# Designing a minibinder for a mycobacterial membrane protein

An aspartate on a target loop offers a negative charge at one edge of this site, beside a helical surface rich in valine and alanine. The target is the alanine and proline rich membrane protein from Mycobacteriaceae, and the binder has 83 residues.

Target sequence: MWTWWQARPPRYDEATQAAAADAACAAYTQVRAGVETNTHLAPPGGDSDVTGVLAVAANARVALTGGGQYLLDILDPATPPELAAPIRQFGTKLMQFGTAATAGAPDGDPGQQALKRDLDVLDATIDRLCH

Starting binder: QEALNDPERRREYMEMFDRDVIKPFKEKYEALKKNGGDKEAVEKVLKDYRQEFMDFVIFDGFFSLELHKKMLKLLDEIKALLN

Modelled complex:
């Protein structure tokens, strides 16, 4: 066996991979918090505030699609694959879910129900990997 | 887009709202009225009802003035239990 032909070092060292994992988990936590907050807002003008109802609903949909895009954008190439894969899937499915809802797909739609189930499984997976 | 302007789709969304939001909360309202629910019980139903309305607008993707007016009518009935 050639001792001169050493295995190439990993593309990223352990410290770089750990930092990328920490950043991915922090971004995931931030996106989850944004979705939670924006899906539970009350209309600022109260129950009768038509414009407020529509604004809160728009914010919630932005949190879904914008949060999904953010996860895809911030995912560092050094992120360990076992963490990066479910986060990428979560971001993609969050965008799919929010986009379909904006387009008028009802919550009872089989595609929307499947996305919700997939997101729940991915959420549990990512939570386990980040803790 | 076709779902937003389609009178049949609008009727379907109104029927979904009646079935999935109004009917369950009307039943909760009647139970509170019959059993004399306390302030905390009524406030919880109000909180849950407001959230279920917003969830419908967000996740079922439908809003109309008719739907909102129907939501407000039951909301006012539940709020009256606080007096």
């Amino acid at each position: 066996m050639w001792t001169w032909w050493q295995a190439r070092p990993p593309r990223y060292d352990e410290a770089t991979q750990a930092a990328a994992a920490d950043a991915a988990c922090a971004a995931y936590t931030q996106v989850r918090a944004g979705v939670e907050t924006n899906t539970h807002l009350a209309p600022p003008g109260g129950d009768s505030d038509v414009t407020g109802v529509l604004a809160v609903a728009a914010n919630a949909r932005v949190a879904l699609t914008g949060g999904g895009q953010y996860l895809l954008d911030i995912l560092d190439p050094a992120t360990p694959p076992e963490l990066a894969a479910p986060i990428r899937q979560f971001g993609t499915k969050l965008m799919q879910f929010g986009t379909a809802a904006t387009a008028g797909a009802p919550d009872g739609d089989p595609g929307q129900q499947a996305l919700k189930r997939d997101l729940d499984v991915l959420d549990a997976t990512i939570d386990r990997l980040c803790h | 887009q076709e779902a937003l302007n389609d009178p049949e789709r609008r009727r379907e969304y109104m029927e979904m709202f009646d079935r999935d939001v109004i009917k369950p909360f009307k039943e909760k309202y009647e139970a509170l009225k019959k059993n004399g629910g306390d302030k905390e019980a009524v406030e919880k139903v109000l909180k849950d009802y407001r959230q279920e309305f917003m969830d419908f607008v967000i996740f079922d993707g439908f809003f109309s003035l008719e739907l909102h007016k129907k939501m407000l009518k039951l909301l006012d009935e539940i709020k009256a239990l606080l007096n």

None of these binders has been made or assayed; all structures and outcomes are computed. Each design is compared with the parent sequence, meaning the best so far, which changes only when a design beats it.

## Design 1: M16F

Problem: M16, in the binder's first helix, grazes target P106. Which direction does predicted binding move with M16F?

Solution: Downward. F16 rests against target G108, and binder K79 gains a salt bridge to target D47, but binder F59 loses its backbone hydrogen bond with target D107. The rigid ring may nudge that loop out of register.

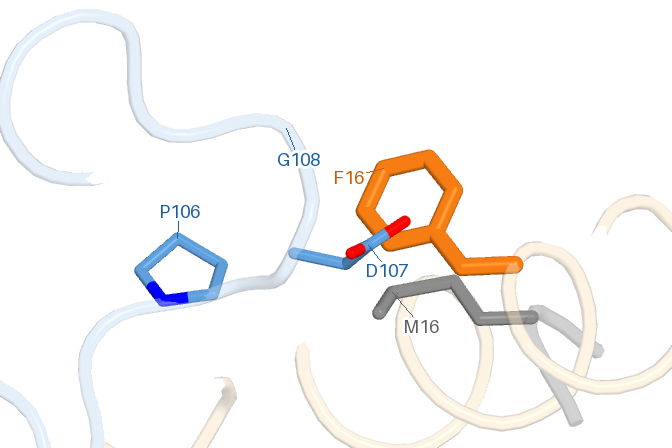
M16F near target P106, D107 and G108, with the old side chain gray, the new one orange and target residues blue. These views use one predicted model apiece and draw its polar contacts as dashes; the text counts only contacts that most of the models share.

## Design 2: I58W

Problem: I58, in the binder's second helix, sits against target A57 and A60, and its backbone hydrogen-bonds to target R61. Would the I58W variant be expected to bind less well than the parent sequence?

Solution: Yes, far less well. No reliable complex emerges, probably because tryptophan is too bulky for such close packing against alanines.

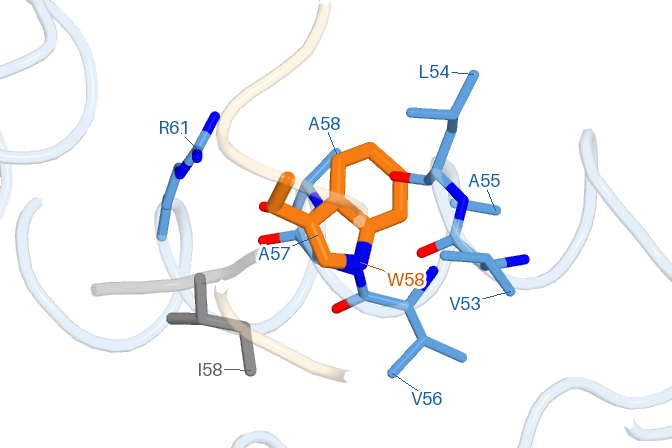
I58W laid onto the parent's pose, near target V53, A57 and R61.

## Design 3: M16D

Problem: Binder M16 only brushes target P106, so what does M16D do to predicted affinity?

Solution: It reduces it sharply, leaving the binder's placement uncertain. Aspartate supports helices poorly and may be repelled by target D107.

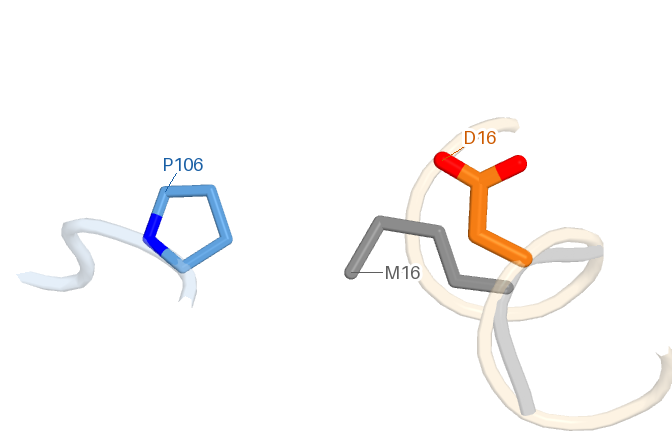
M16D laid onto the parent's pose, beside target P106.

## Design 4: K44Q, M54F, F62Y

Problem: Binder M54 lies against target V53 and V56, while binder K44 and F62 make no lasting target contact. Are K44Q, M54F and F62Y together a predicted gain, loss or wash?

Solution: A large loss, with no dependable binding mode. Crowding by F54 is plausible, but the swaps cannot be judged separately.

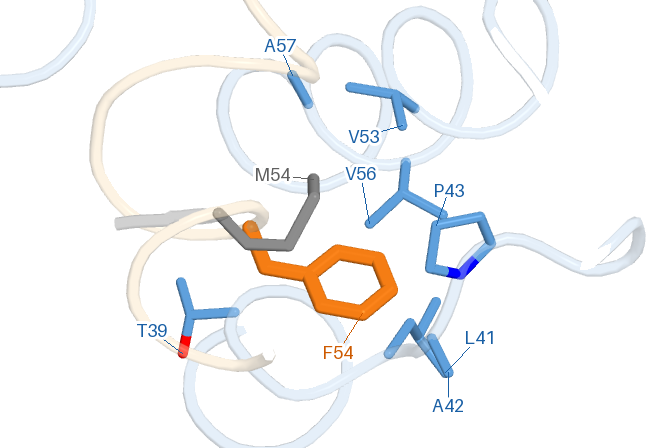
M54F laid onto the parent's pose, near target P43, V53 and V56.

## Design 5: I58L, D60N, L65Y

Problem: Binder I58 meets target A57, A60 and R61, binder D60 meets target P106 and D107, and binder L65 covers target V50. What do I58L, D60N and L65Y do to modelled binding?

Solution: They impair it severely. L58 retains target A60 and R61 but leaves A57, N60 only skims target A105 and Q112, and Y65 has no stable partner. Binder Y13 and F59 also lose hydrogen bonds to the target backbone. The interface seems to loosen, though no single swap can be blamed.

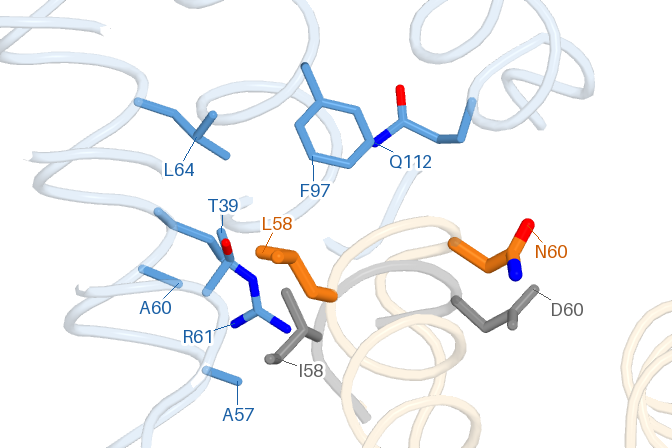
I58L and D60N near target A57, A60, R61 and Q112.

## Design 6: M54W

Problem: Binder M54 nestles against target V53 and V56. Which way does M54W move predicted binding?

Solution: Steeply downward, and the complex becomes uncertain. A space that accommodates flexible methionine probably cannot take a broad, rigid ring.

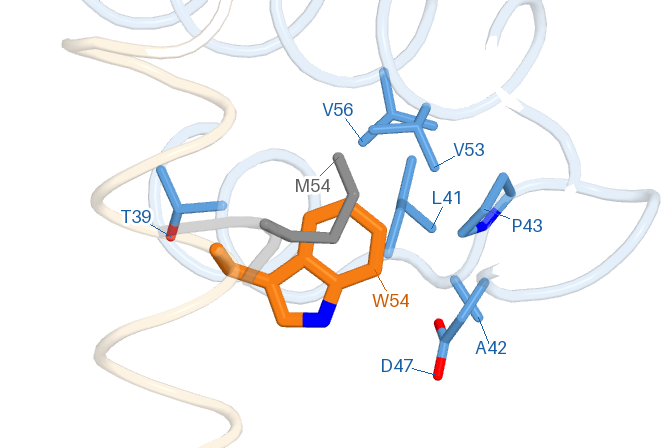
M54W near target P43, V53 and V56.

## Design 7: V57A

Problem: Binder V57 touches target V53, and its backbone hydrogen-bonds to target R61. Is V57A predicted to bind less well than the parent sequence?

Solution: Yes, much less well, with no convincing placement. Alanine could still make the backbone bond, so lost nonpolar packing is the likelier cause.

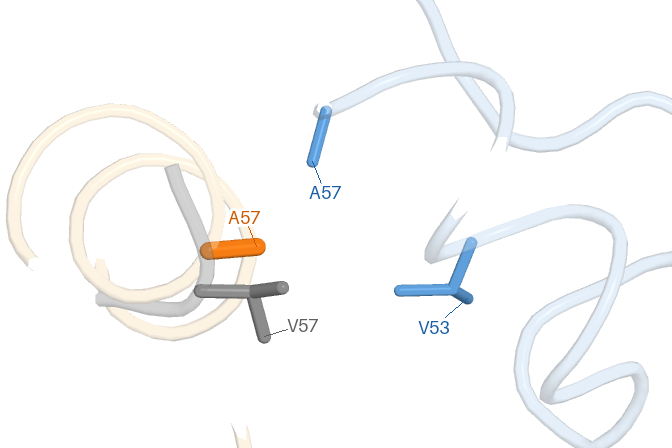
V57A beside target V53 and A57.

## Design 8: F53L, F59W, H68T

Problem: Binder F53 contacts target V53, and binder F59 contacts target T39, F97 and D107. Binder H68 lies against target S48 and V50 and hydrogen-bonds to the target's D47 backbone. What do F53L, F59W and H68T do to computed affinity?

Solution: They reduce it greatly, and no trustworthy complex remains. Several parts of the interface change at once, so the cause is unresolved.

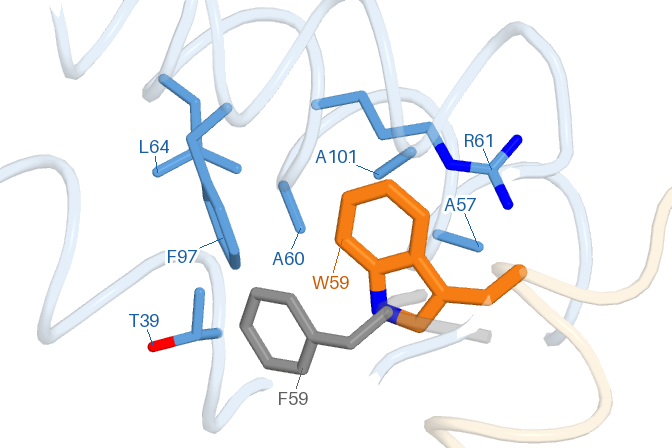
F59W laid onto the parent's pose, near target T39, L64 and F97.

## Design 9: D60N

Problem: Binder D60, ending the second helix, rests on target P106 and D107 and hydrogen-bonds to the latter's backbone. Is D60N alone a predicted gain, loss or wash?

Solution: A gain, and this becomes the parent sequence. N60 keeps those contacts, and binder M16 settles onto target P106, although binder F59 loses its backbone bond with target D107. A neutral amide likely relieves repulsion from that aspartate. The loss in design 5 therefore seems to involve its other swaps.

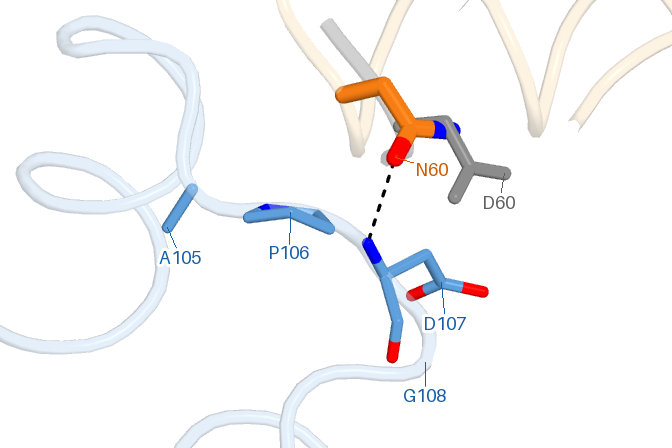
D60N beside target A105, P106, D107 and G108.

## Design 10: M16G, I58P, L72G

Problem: Binder M16 now leans on target P106, binder I58 on target A57 and A60, and binder L72 on target D47 and S48. What do M16G, I58P and L72G do to predicted binding?

Solution: They impair it badly, leaving no credible complex. Glycine and proline both tend to destabilize helices, so each swap could harm the fold as well as the packing.

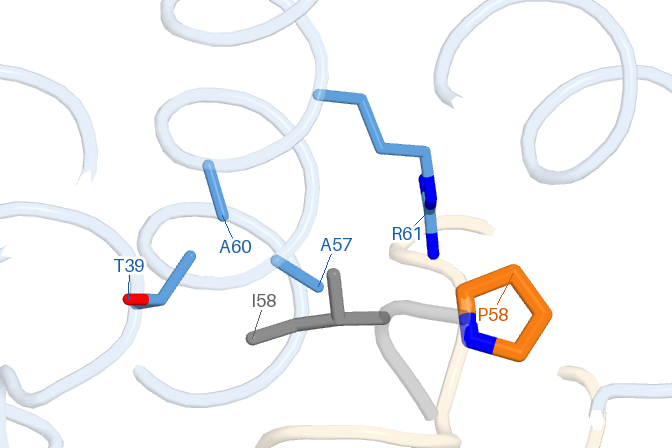
I58P laid onto the parent's pose, near target A57, A60 and R61.

## Design 11: F53L

Problem: Binder F53 presses on target V53. Where does predicted binding go with F53L alone?

Solution: Far downward, with no settled position on the target. Leucine is also nonpolar but may lack the ring's reach and breadth. This swap could by itself account for design 8.

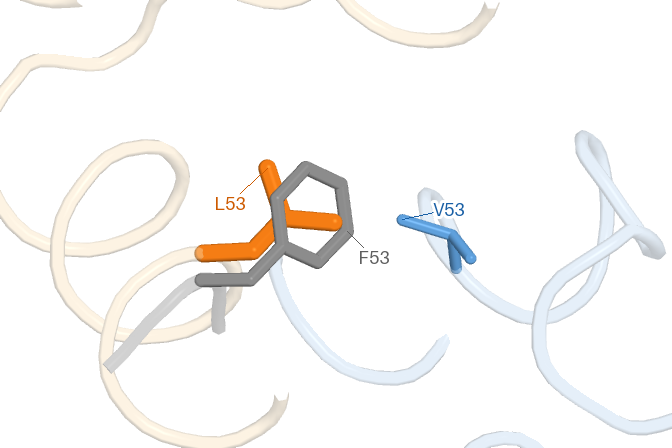
F53L beside target V53.

## Design 12: V57T

Problem: Binder V57 has its side chain on target V53 and its backbone bonded to target R61. Should we expect V57T to bind less well than the parent sequence?

Solution: Yes, less well. T57 keeps the backbone bond but loses the packing, while binder Y13 picks up target P106. Threonine is shaped like valine, so its hydroxyl probably suits this nonpolar spot poorly.

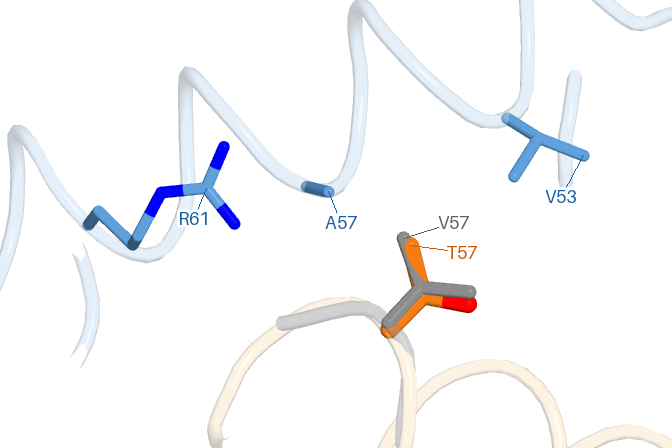
V57T near target V53, A57 and R61.

## Design 13: Y13V, L72K, K79N

Problem: Binder Y13 hydrogen-bonds to the target's G104 backbone, binder L72 covers target D47 and S48, and binder K79 grazes target D47. What do Y13V, L72K and K79N do to predicted affinity?

Solution: They reduce it heavily, even though binder F59 regains its backbone bond with target D107. V13 and N79 make no lasting contact, and K72 keeps leucine's partners without forming a salt bridge. The lost hydrogen bond at position 13 may contribute, but it is not isolated.

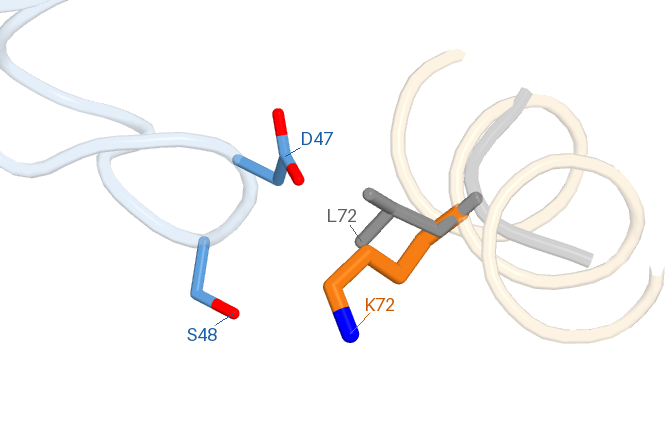
L72K beside target D47 and S48.

## Design 14: V57W

Problem: Binder V57 sits against target V53 and bonds through its backbone to target R61. Is V57W a computed gain, loss or wash?

Solution: A large loss, with no reliable docking. Given the alanine and threonine results, this position appears to need both valine's size and its nonpolar surface.

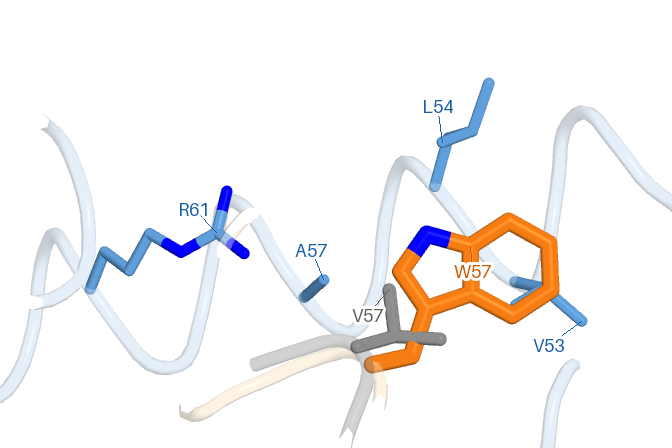
V57W near target V53, L54, A57 and R61.

## Design 15: F59R

Problem: Binder F59 lies against target F97 and D107. What does F59R do to modelled binding?

Solution: It impairs it. R59 still touches target F97, forms a salt bridge with target D109 and makes a backbone hydrogen bond to target Q112. However, binder V57 slips off target V53, and binder N60 loses its P106 packing and D107 hydrogen bond on the target. The new polar contacts apparently do not repay that disruption.

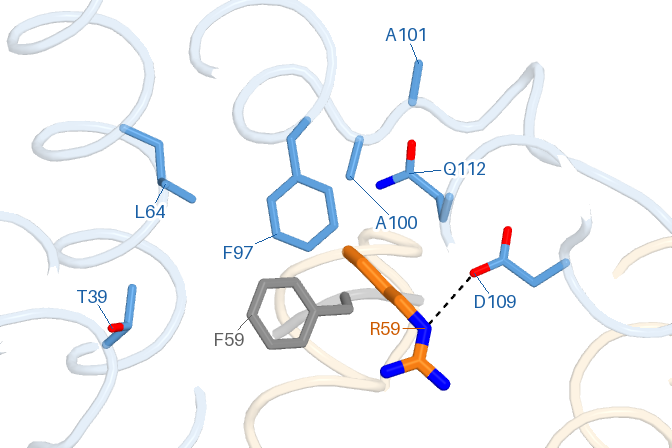
F59R near target F97, D109 and Q112.

## Design 16: M54Q

Problem: Binder M54 spans target V53 and V56. In which direction does M54Q shift predicted binding?

Solution: Downward, though less than tryptophan does. Q54 keeps target V56 and hydrogen-bonds to the target's L41 backbone, but gives up target V53. A side chain both slender and nonpolar seems to fit best.

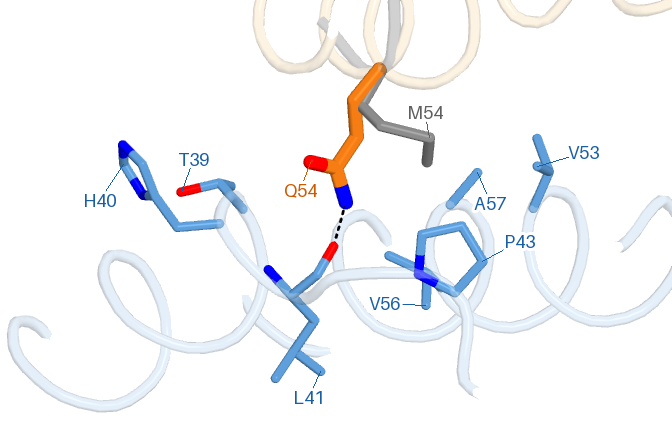
M54Q near target L41, V53 and V56.

## Design 17: A3Y, Y13K, K69E

Problem: Binder Y13 hydrogen-bonds to the target's G104 backbone, while binder A3 and K69 have no steady target partner. Would a variant with A3Y, Y13K and K69E be predicted to bind less well than the parent sequence?

Solution: No, far better, and it becomes the parent sequence. K13 hydrogen-bonds to the target's A105 backbone, while Y3 and E69 stay off the interface. Binder R9 and E12 gain hydrogen bonds to the backbone of target A103 and D107 respectively, though E12 brings like charges close. Binder M16 and N60 leave target P106, and binder F59 leaves target D107. The first helix may now grip this loop better, but the credit belongs to the swaps as a group.

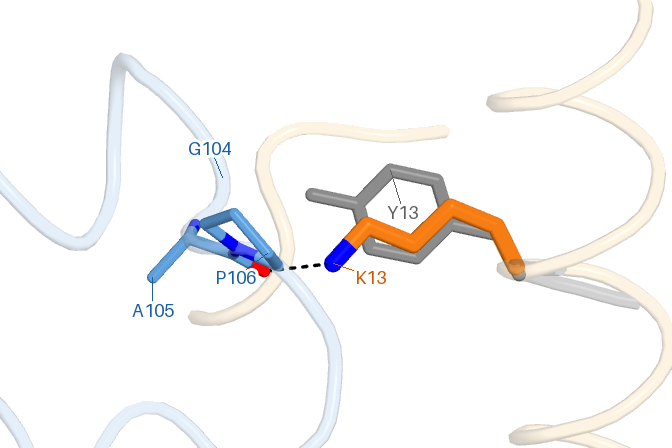
Y13K beside target G104, A105 and P106.

## Design 18: D55S, L65N, L72R

Problem: Binder D55 brushes target T39, binder L65 covers target V50, and binder L72 rests on target D47 and S48. What do D55S, L65N and L72R do to expected affinity?

Solution: They reduce it drastically, and the binding mode becomes unclear. Replacing the leucines with polar residues may weaken the third helix's packing, though neither swap is tried alone.

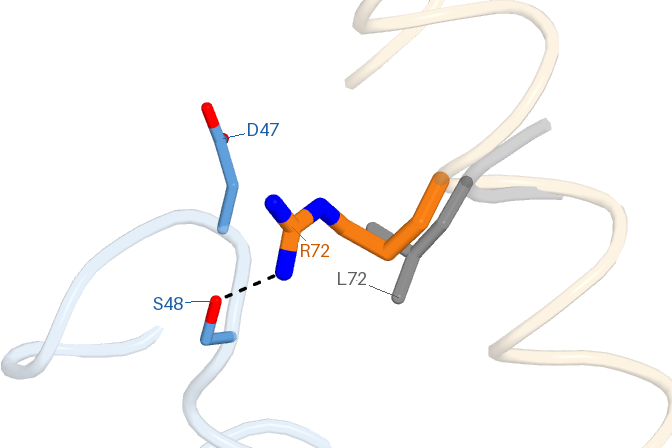
L72R beside target D47 and S48.

## Design 19: G61A

Problem: Binder G61, in the loop after the second helix, shares a backbone hydrogen bond with target A101. Is G61A a predicted gain, loss or wash?

Solution: A large loss, with no dependable complex. The turn may need backbone angles that favor glycine, or lack room for a methyl group.

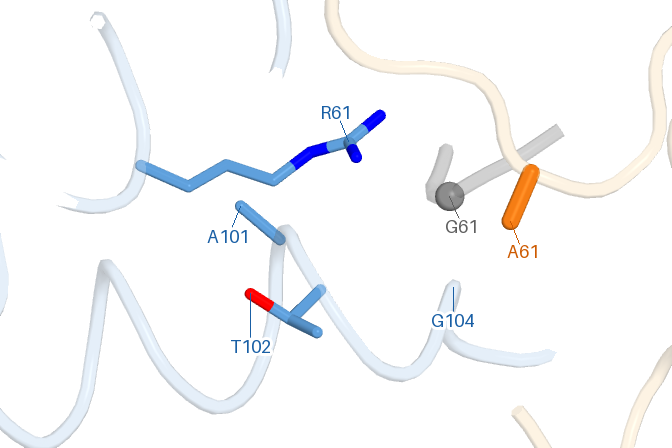
G61A laid onto the parent's pose, near target R61, A101, T102 and G104.

## What the target wants

The best overall is design 17, carrying A3Y, Y13K, D60N and K69E. It is predicted to bind far better than the starting binder, with a confidently modelled interface.

Final binder: QEYLNDPERRREKMEMFDRDVIKPFKEKYEALKKNGGDKEAVEKVLKDYRQEFMDFVIFNGFFSLELHEKMLKLLDEIKALLN

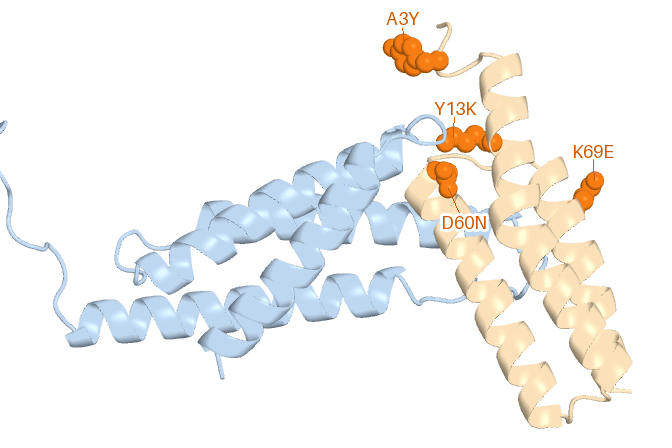
The final complex, with the target pale blue, the binder pale orange and side chains that differ from the start as orange spheres.

The predictions favor closely fitted nonpolar side chains along the target's helix from V53 to R61. On the binder, that means an aromatic ring at 53, slender methionine at 54, valine at 57 and isoleucine at 58. They also favor binder F59 against target F97, and glycine at binder position 61. Binder R50, F63, L65, H68, L72 and L75 cover the target stretch from D47 to L54, though none is tested alone.

Near the target's A103 to D107 loop, the predictions favor neutral asparagine over aspartate at binder position 60 and methionine at 16. The best design also hydrogen-bonds to that loop's backbone through binder R9, E12 and K13, and pairs binder R19 with target D107.

They disfavor tryptophan at binder positions 54, 57 and 58, smaller side chains at 53 and 57, and trading central nonpolar packing for a new hydrogen bond or salt bridge.